# Binder design against cytochrome c oxidase assembly factor 6

The target is cytochrome c oxidase assembly factor 6 from Saccharomycetales.

Target sequence: MGWFSKKEYSPADRSSRQQCWEARDGFFHCLDGLGVVNALDPKQQKSIGDQCGNEEHKFRGSCAESWVKYFKEKRVVDYKKEQFVKEMEKQNATPIELTPEQMHNQRKK

Starting minibinder sequence: SEVERIAKELEQIVSEHPNASEEIVAQVQYLIRLYRRAKKRGGSEARLKQIYYQIKEQLDKLKEEVMWQDN

In silico complex, binder last:
Amino acid sequence: MGWFSKKEYSPADRSSRQQCWEARDGFFHCLDGLGVVNALDPKQQKSIGDQCGNEEHKFRGSCAESWVKYFKEKRVVDYKKEQFVKEMEKQNATPIELTPEQMHNQRKK
Amino acid sequence: SEVERIAKELEQIVSEHPNASEEIVAQVQYLIRLYRRAKKRGGSEARLKQIYYQIKEQLDKLKEEVMWQDN
Repeated sequence: MGWFSKKEYSPADRSSRQQCWEARDGFFHCLDGLGVVNALDPKQQKSIGDQCGNEEHKFRGSCAESWVKYFKEKRVVDYKKEQFVKEMEKQNATPIELTPEQMHNQRKK
Repeated sequence: SEVERIAKELEQIVSEHPNASEEIVAQVQYLIRLYRRAKKRGGSEARLKQIYYQIKEQLDKLKEEVMWQDN
């Protein structure tokens, strides 16, 4: 009876984290379609509400508000980083290896 | 500056989360030192910004780790 109506219990933190991440990704995918990067921009709120309101509601319902704010802010930083990397590649700039574990062994001395 | 604000934030995270990943903390500290040296030596804005985004990337990994630990 009801092979699609299986009861989904929300045990453990892993299920809650997955629901938050999936809702986040759904909302951000919708924003990608709008060409909106900054989900916190007051000037964008009407467009976001009109076109991605259901996705945003699910995101805010699936994640704590601190996580919602954090992910919205991180999206902006990640976009700026991507634009910076593209600009460096256009200028033929060599990317810098910046972590100690990724450096040549001779840097260990 | 943003890097000095991040340095203070890192100290707060380490103080509040003694089980935070020592590897990620060390990576952020190293990148902050690299940024400071590059700035003192007159490094280009492009180099400084590249180091800054690497700092942000590692700091974000740390913040997400400790936020899940609090749950």

All structures and binding effects described here are computed predictions rather than measurements.

## D60G and K63H

Binding is predicted to deteriorate after D60G and K63H, both in binder helix 3. In the starting design, D60 rests against target K74 and hydrogen-bonds through its backbone to target Y70, which binder K63 only grazes. The edited binder cannot be placed reliably. Glycine may cost packing and helix stability, but the two edits are not separated. The starting design remains the reference, the best design so far and the basis for the next edit.

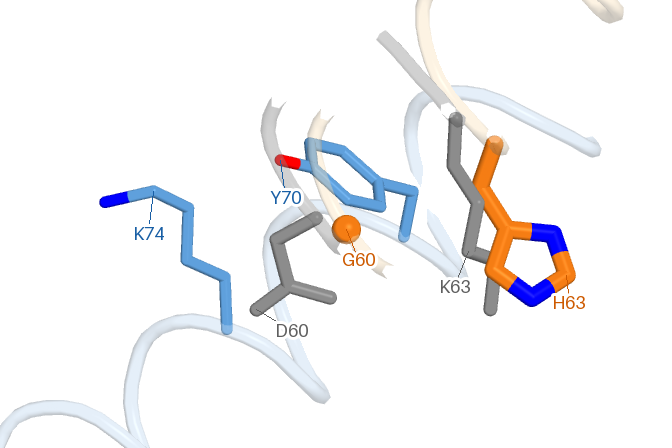
D60G and K63H beside target Y70 and K74, with old side chains gray, new ones orange and target residues blue. Each close-up shows one of several predicted models, with close polar atoms joined by dashes; the text follows the consensus of the predictions, so the two can differ.

## Q50R and E64R

Compared with the reference, Q50R and E64R are predicted to reduce affinity sharply. Both lie in helix 3, where Q50 touches target F84 and I96, and E64 packs against and hydrogen-bonds to target Y70. No dependable pose remains. Long, positive side chains may suit these largely hydrophobic patches poorly, though either edit could be responsible. Both are dropped.

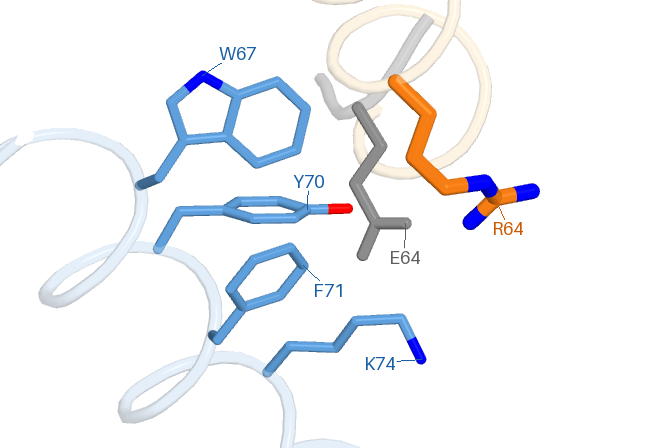
E64R with target W67, Y70, F71 and K74.

## E23K

With E23K, predicted affinity stays about where it was. E23, in helix 2, sits near the like charge of target E101, while the lysine finds no lasting partner. Binder E64 also gains contact with target W67. Removing the repulsion seems to matter little, and the reference is unchanged.

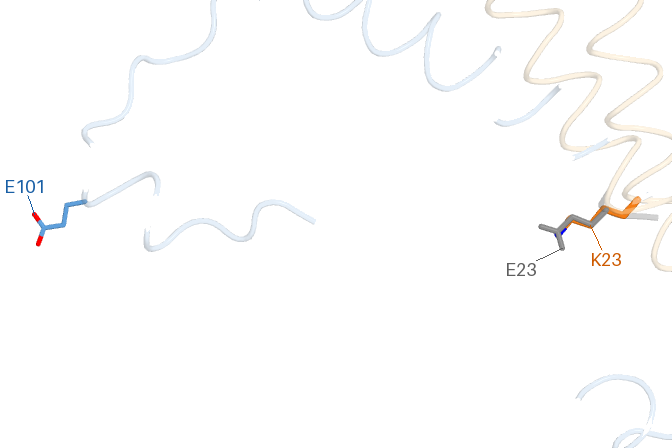
E23K with target E101.

## K56M

The model suggests that K56M leaves affinity far higher than before. Both side chains reach from helix 3 to target V77, but methionine covers the valine without bringing a charge, which plausibly explains the gain. Farther along the helix, E64 picks up target W67 and M67 picks up target S66. This design becomes the reference.

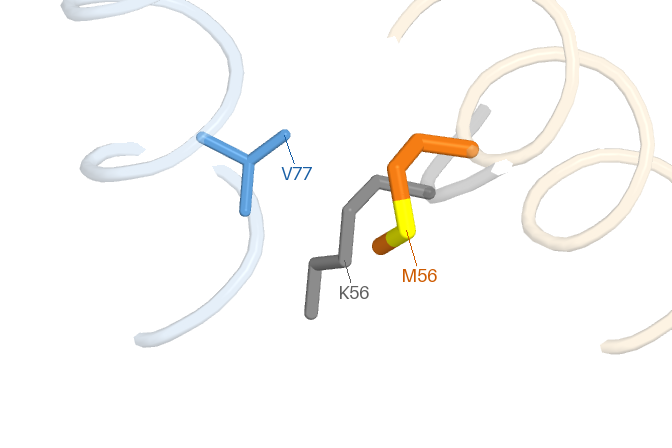
K56M with target V77.

## Y30H

After Y30H, computed affinity is about the same. Neither ring at this helix 2 position holds a steady contact with the target. The pose shifts and binder D60 loses its backbone hydrogen bond to target Y70, apparently at little cost. The edit is not kept.

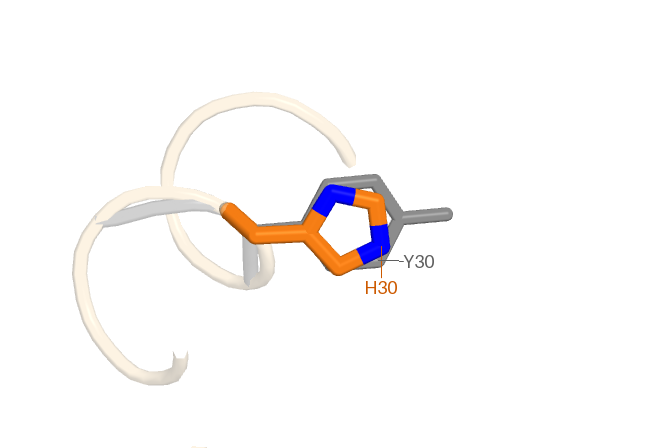
Y30H, with the old binder laid onto the new pose and no target residue close enough to draw.

## Q27A and Q50L

Q27A and Q50L probably impair binding, according to the prediction. In the reference, Q27 of helix 2 lies against target M103, a contact that alanine loses. In helix 3, L50 meets target F84 as the glutamine does. The cost could come from the lost packing or from removing the polar group at position 50. Neither edit is carried forward.

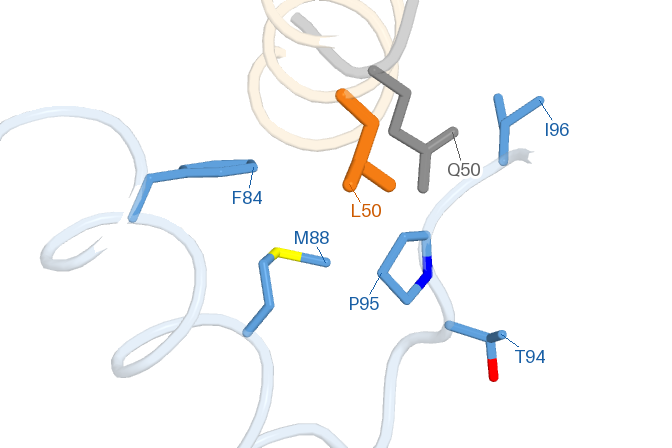
Q50L with target F84, M88, T94, P95 and I96.

## M67Q

Modelled binding deteriorates severely after M67Q. Near the end of helix 3, methionine nestles against target S66, W67 and Y70; with glutamine, the binder has no reliable placement. A polar amide is likely a poor substitute against these aromatic rings. The reference keeps M67.

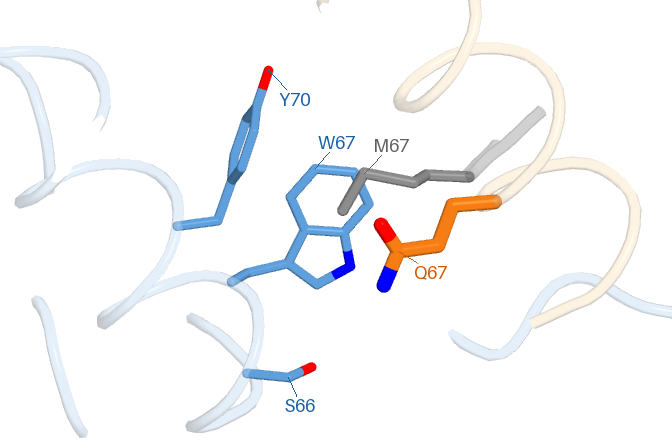
M67Q with target S66, W67 and Y70.

## Y30W and D70Y

Y30W and D70Y are predicted to reduce affinity relative to the reference. Unlike the tyrosine it replaces, W30 reaches from helix 2 to target L98, M103, Q106 and R107. Binder position 70, in helix 3, has no steady partner before or after. The contacts do not explain the decline, and both edits are dropped.

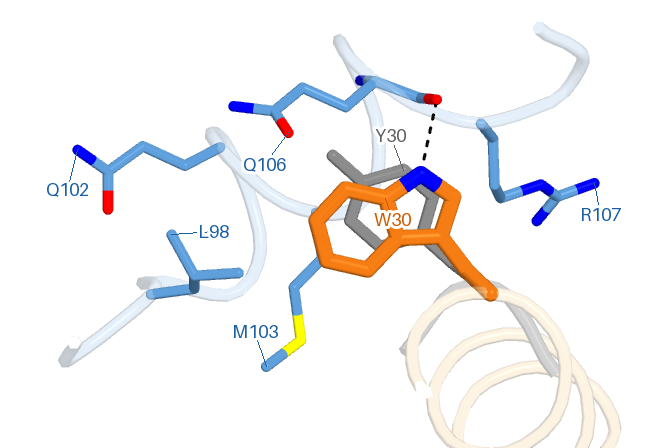
Y30W with target L98, Q102, M103, Q106 and R107.

## M67I and N71Q

With M67I and N71Q, predicted affinity falls steeply. I67 keeps target W67 but gives up target S66 and Y70, and binder D60 loses its backbone hydrogen bond to that tyrosine. At the binder's terminus, residue 71 merely trades a glancing contact with target S10 for one with W67. Reduced packing at position 67 is the likelier cause, although this design does not isolate it. The reference stands.

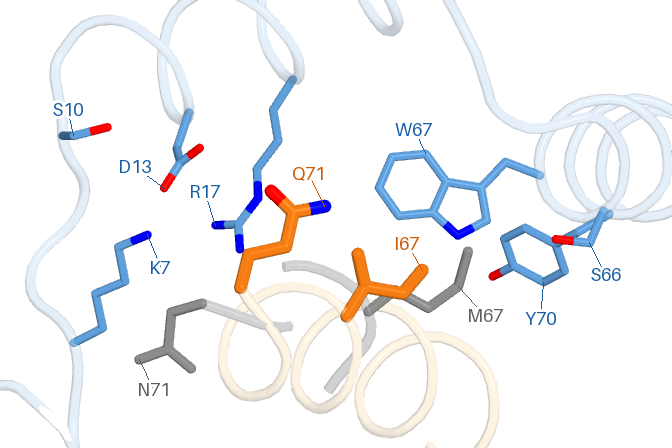
M67I and N71Q with target K7, S10, D13, R17, S66, W67 and Y70.

## W68E

The model suggests that W68E leaves affinity roughly where it was. The tryptophan, late in helix 3, spans target R17, W21 and W67, whereas glutamate touches only W67. The large ring's extra contacts therefore seem dispensable. The reference retains W68.

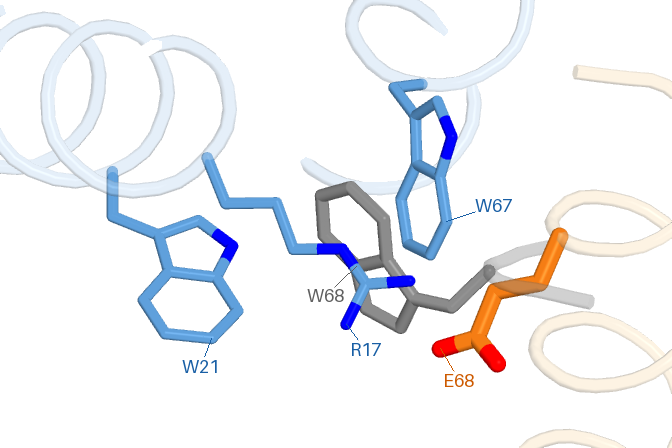
W68E with target R17, W21 and W67.

## Y53F and E64A

After Y53F and E64A, expected affinity is far lower. In helix 3 of the reference, Y53 lies against target K80, K81 and F84, while E64 contacts target W67 and Y70 and hydrogen-bonds to the latter. The edited complex has no trustworthy pose. Phenylalanine removes only a hydroxyl and alanine removes most of a side chain, so E64A is the stronger suspect on chemical grounds. Neither is kept.

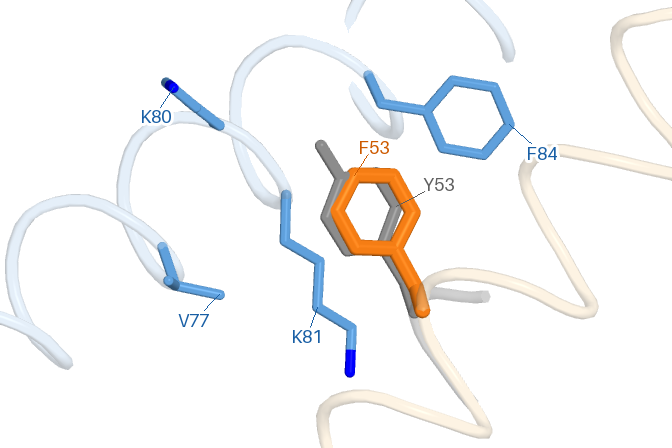
Y53F with target V77, K80, K81 and F84.

## D60H and E64G

D60H and E64G are expected to impair binding greatly. Both original helix 3 residues hydrogen-bond to target Y70 and pack around it, with D60 also touching target K74 and E64 touching target W67. The new pose is too uncertain to read. Glycine may both remove contacts and loosen the helix, but histidine's share is unknown. The reference is unchanged.

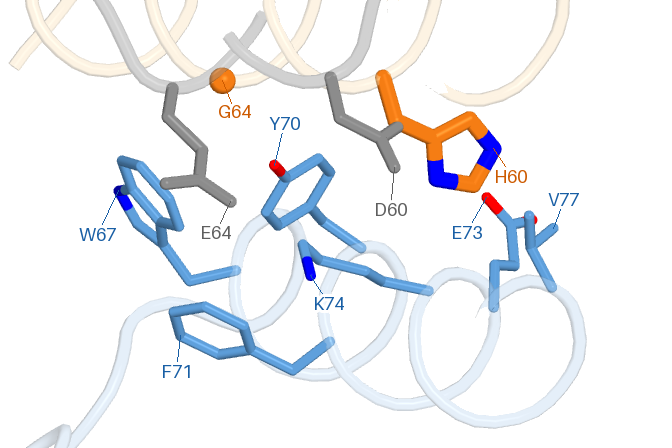
D60H and E64G with target W67, Y70, F71, E73, K74 and V77.

## Y53F

Predicted binding remains comparable after Y53F alone. The ring keeps target K80, K81 and F84 and adds V77 as the pose shifts, so the hydroxyl appears unnecessary. This points to E64A as the source of the loss in the earlier pairing. Y53F is not adopted from this design.

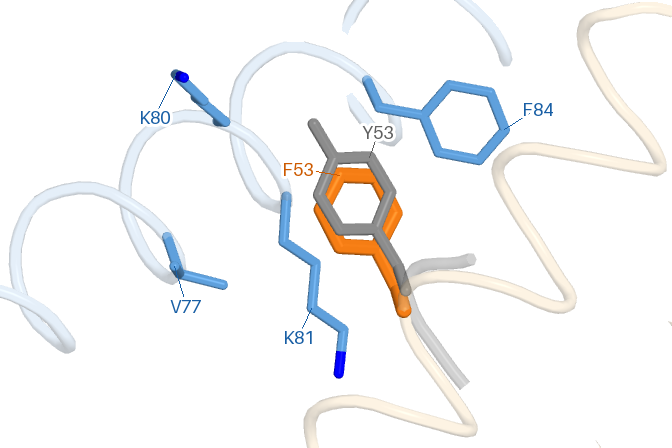
Y53F with target V77, K80, K81 and F84.

## M67I

Compared with the reference, M67I alone is predicted to reduce affinity drastically. Methionine's fit against target S66, W67 and Y70 gives way to an unresolved pose. Isoleucine is also hydrophobic, but it is shorter and branches near the backbone, which may keep it from fitting the patch as this reference approaches it. The edit is dropped.

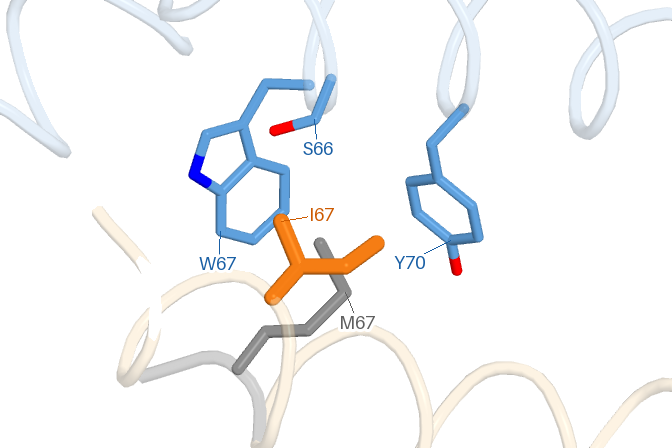
M67I with target S66, W67 and Y70.

## D60F

With D60F, modelled affinity rises. The phenylalanine, in helix 3, preserves the backbone hydrogen bond to target Y70 and the packing against target Y70 and K74, and extends to V77. Aspartate's side-chain hydrogen bond disappears, but so does its negative charge near target D78. The pose shifts, and binder E57 loses its salt bridge to target K81. Broader nonpolar packing and less repulsion plausibly outweigh these losses. This design, carrying K56M and D60F, becomes the reference.

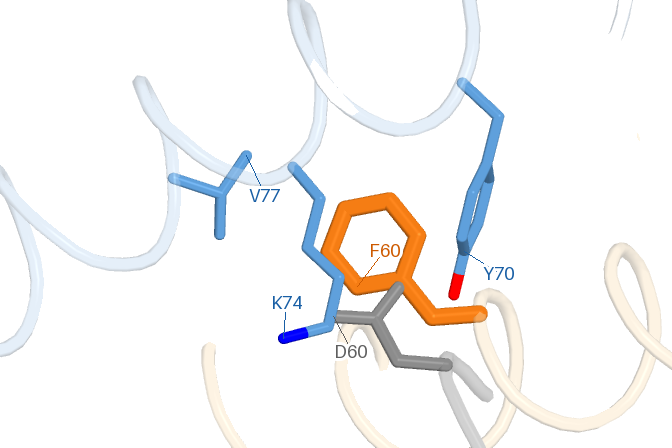
D60F with target Y70, K74 and V77.

## K49T

The model suggests that K49T leaves affinity essentially unchanged. Lysine and threonine both touch target F84 from helix 3, so neither length nor charge seems important here. The pose moves and binder Q50 gains target I96 without a clear benefit. The reference keeps K49.

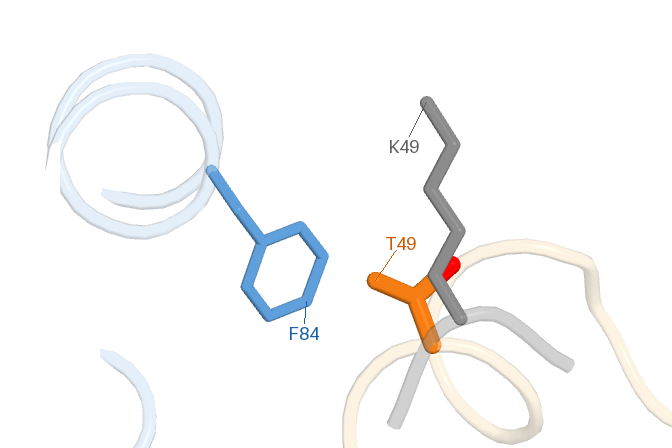
K49T with target F84.

## Y53F and M67I

After Y53F and M67I, predicted affinity is higher. F53 retains target V77, K80, K81 and F84, and I67 now retains all of methionine's partners: target S66, W67 and Y70. As the pose shifts, binder Q50 gains target I96 and binder F60 gains target E73.

Without D60F, Y53F is neutral and M67I very harmful in the predictions. F60 may reposition the helix so that isoleucine fits, though neither edit is tested alone alongside it and neither can take sole credit. Both are kept.

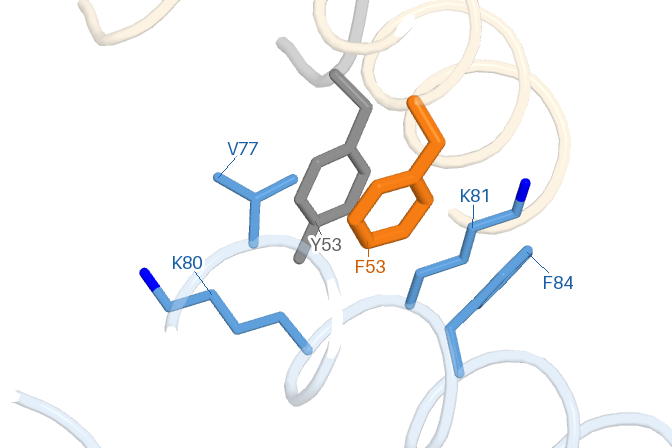
Y53F with target V77, K80, K81 and F84.

## The design with Y53F, K56M, D60F and M67I

This last reference is the best design overall. It is predicted to bind far better than the starting design, and its interface is modelled with confidence.

Final sequence: SEVERIAKELEQIVSEHPNASEEIVAQVQYLIRLYRRAKKRGGSEARLKQIYFQIMEQLFKLKEEVIWQDN

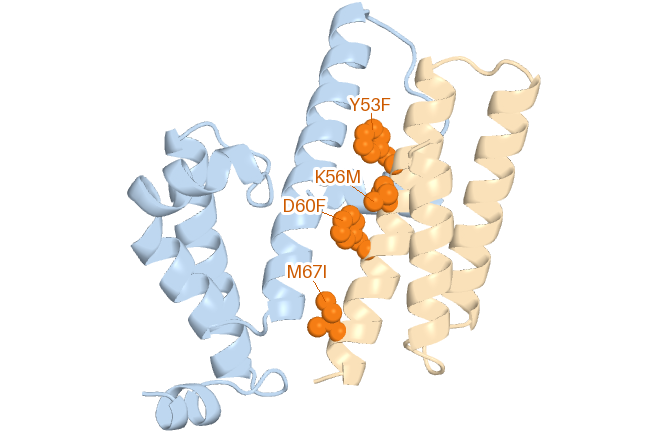
The whole final complex, with the target pale blue, the binder pale orange and side chains that differ from the start as orange spheres.

## What this target wants from a binder

The predictions favor a largely hydrophobic face on binder helix 3, laid along the target from S66 to M88. The clearest preferences are methionine at binder position 56, against target V77, and phenylalanine at 60, against target Y70, E73, K74 and V77. Each replaces a charged residue. An aromatic ring at 53 covers target V77, K80, K81 and F84 and appears not to need a hydroxyl.

Around target W67 and Y70, the predictions favor keeping binder E64 and a nonpolar residue at 67. Every design that replaces E64 fares far worse, although each carries a second edit. Methionine serves at 67 with either D60 or F60, while isoleucine is favored only in the design with F53 and F60.

Polar contacts flank this face in the final model: binder Q50 hydrogen-bonds to the backbone of target I96, and binder K63 forms a salt bridge with target E73. Their individual contributions are untested. The single edits at binder positions 23, 30, 49 and 68 change little.

The predictions argue against glutamine at 67 and, less directly, against glycine in the binding helix. They also caution against judging an edit by added contacts alone, or assuming that its effect holds once neighboring residues change.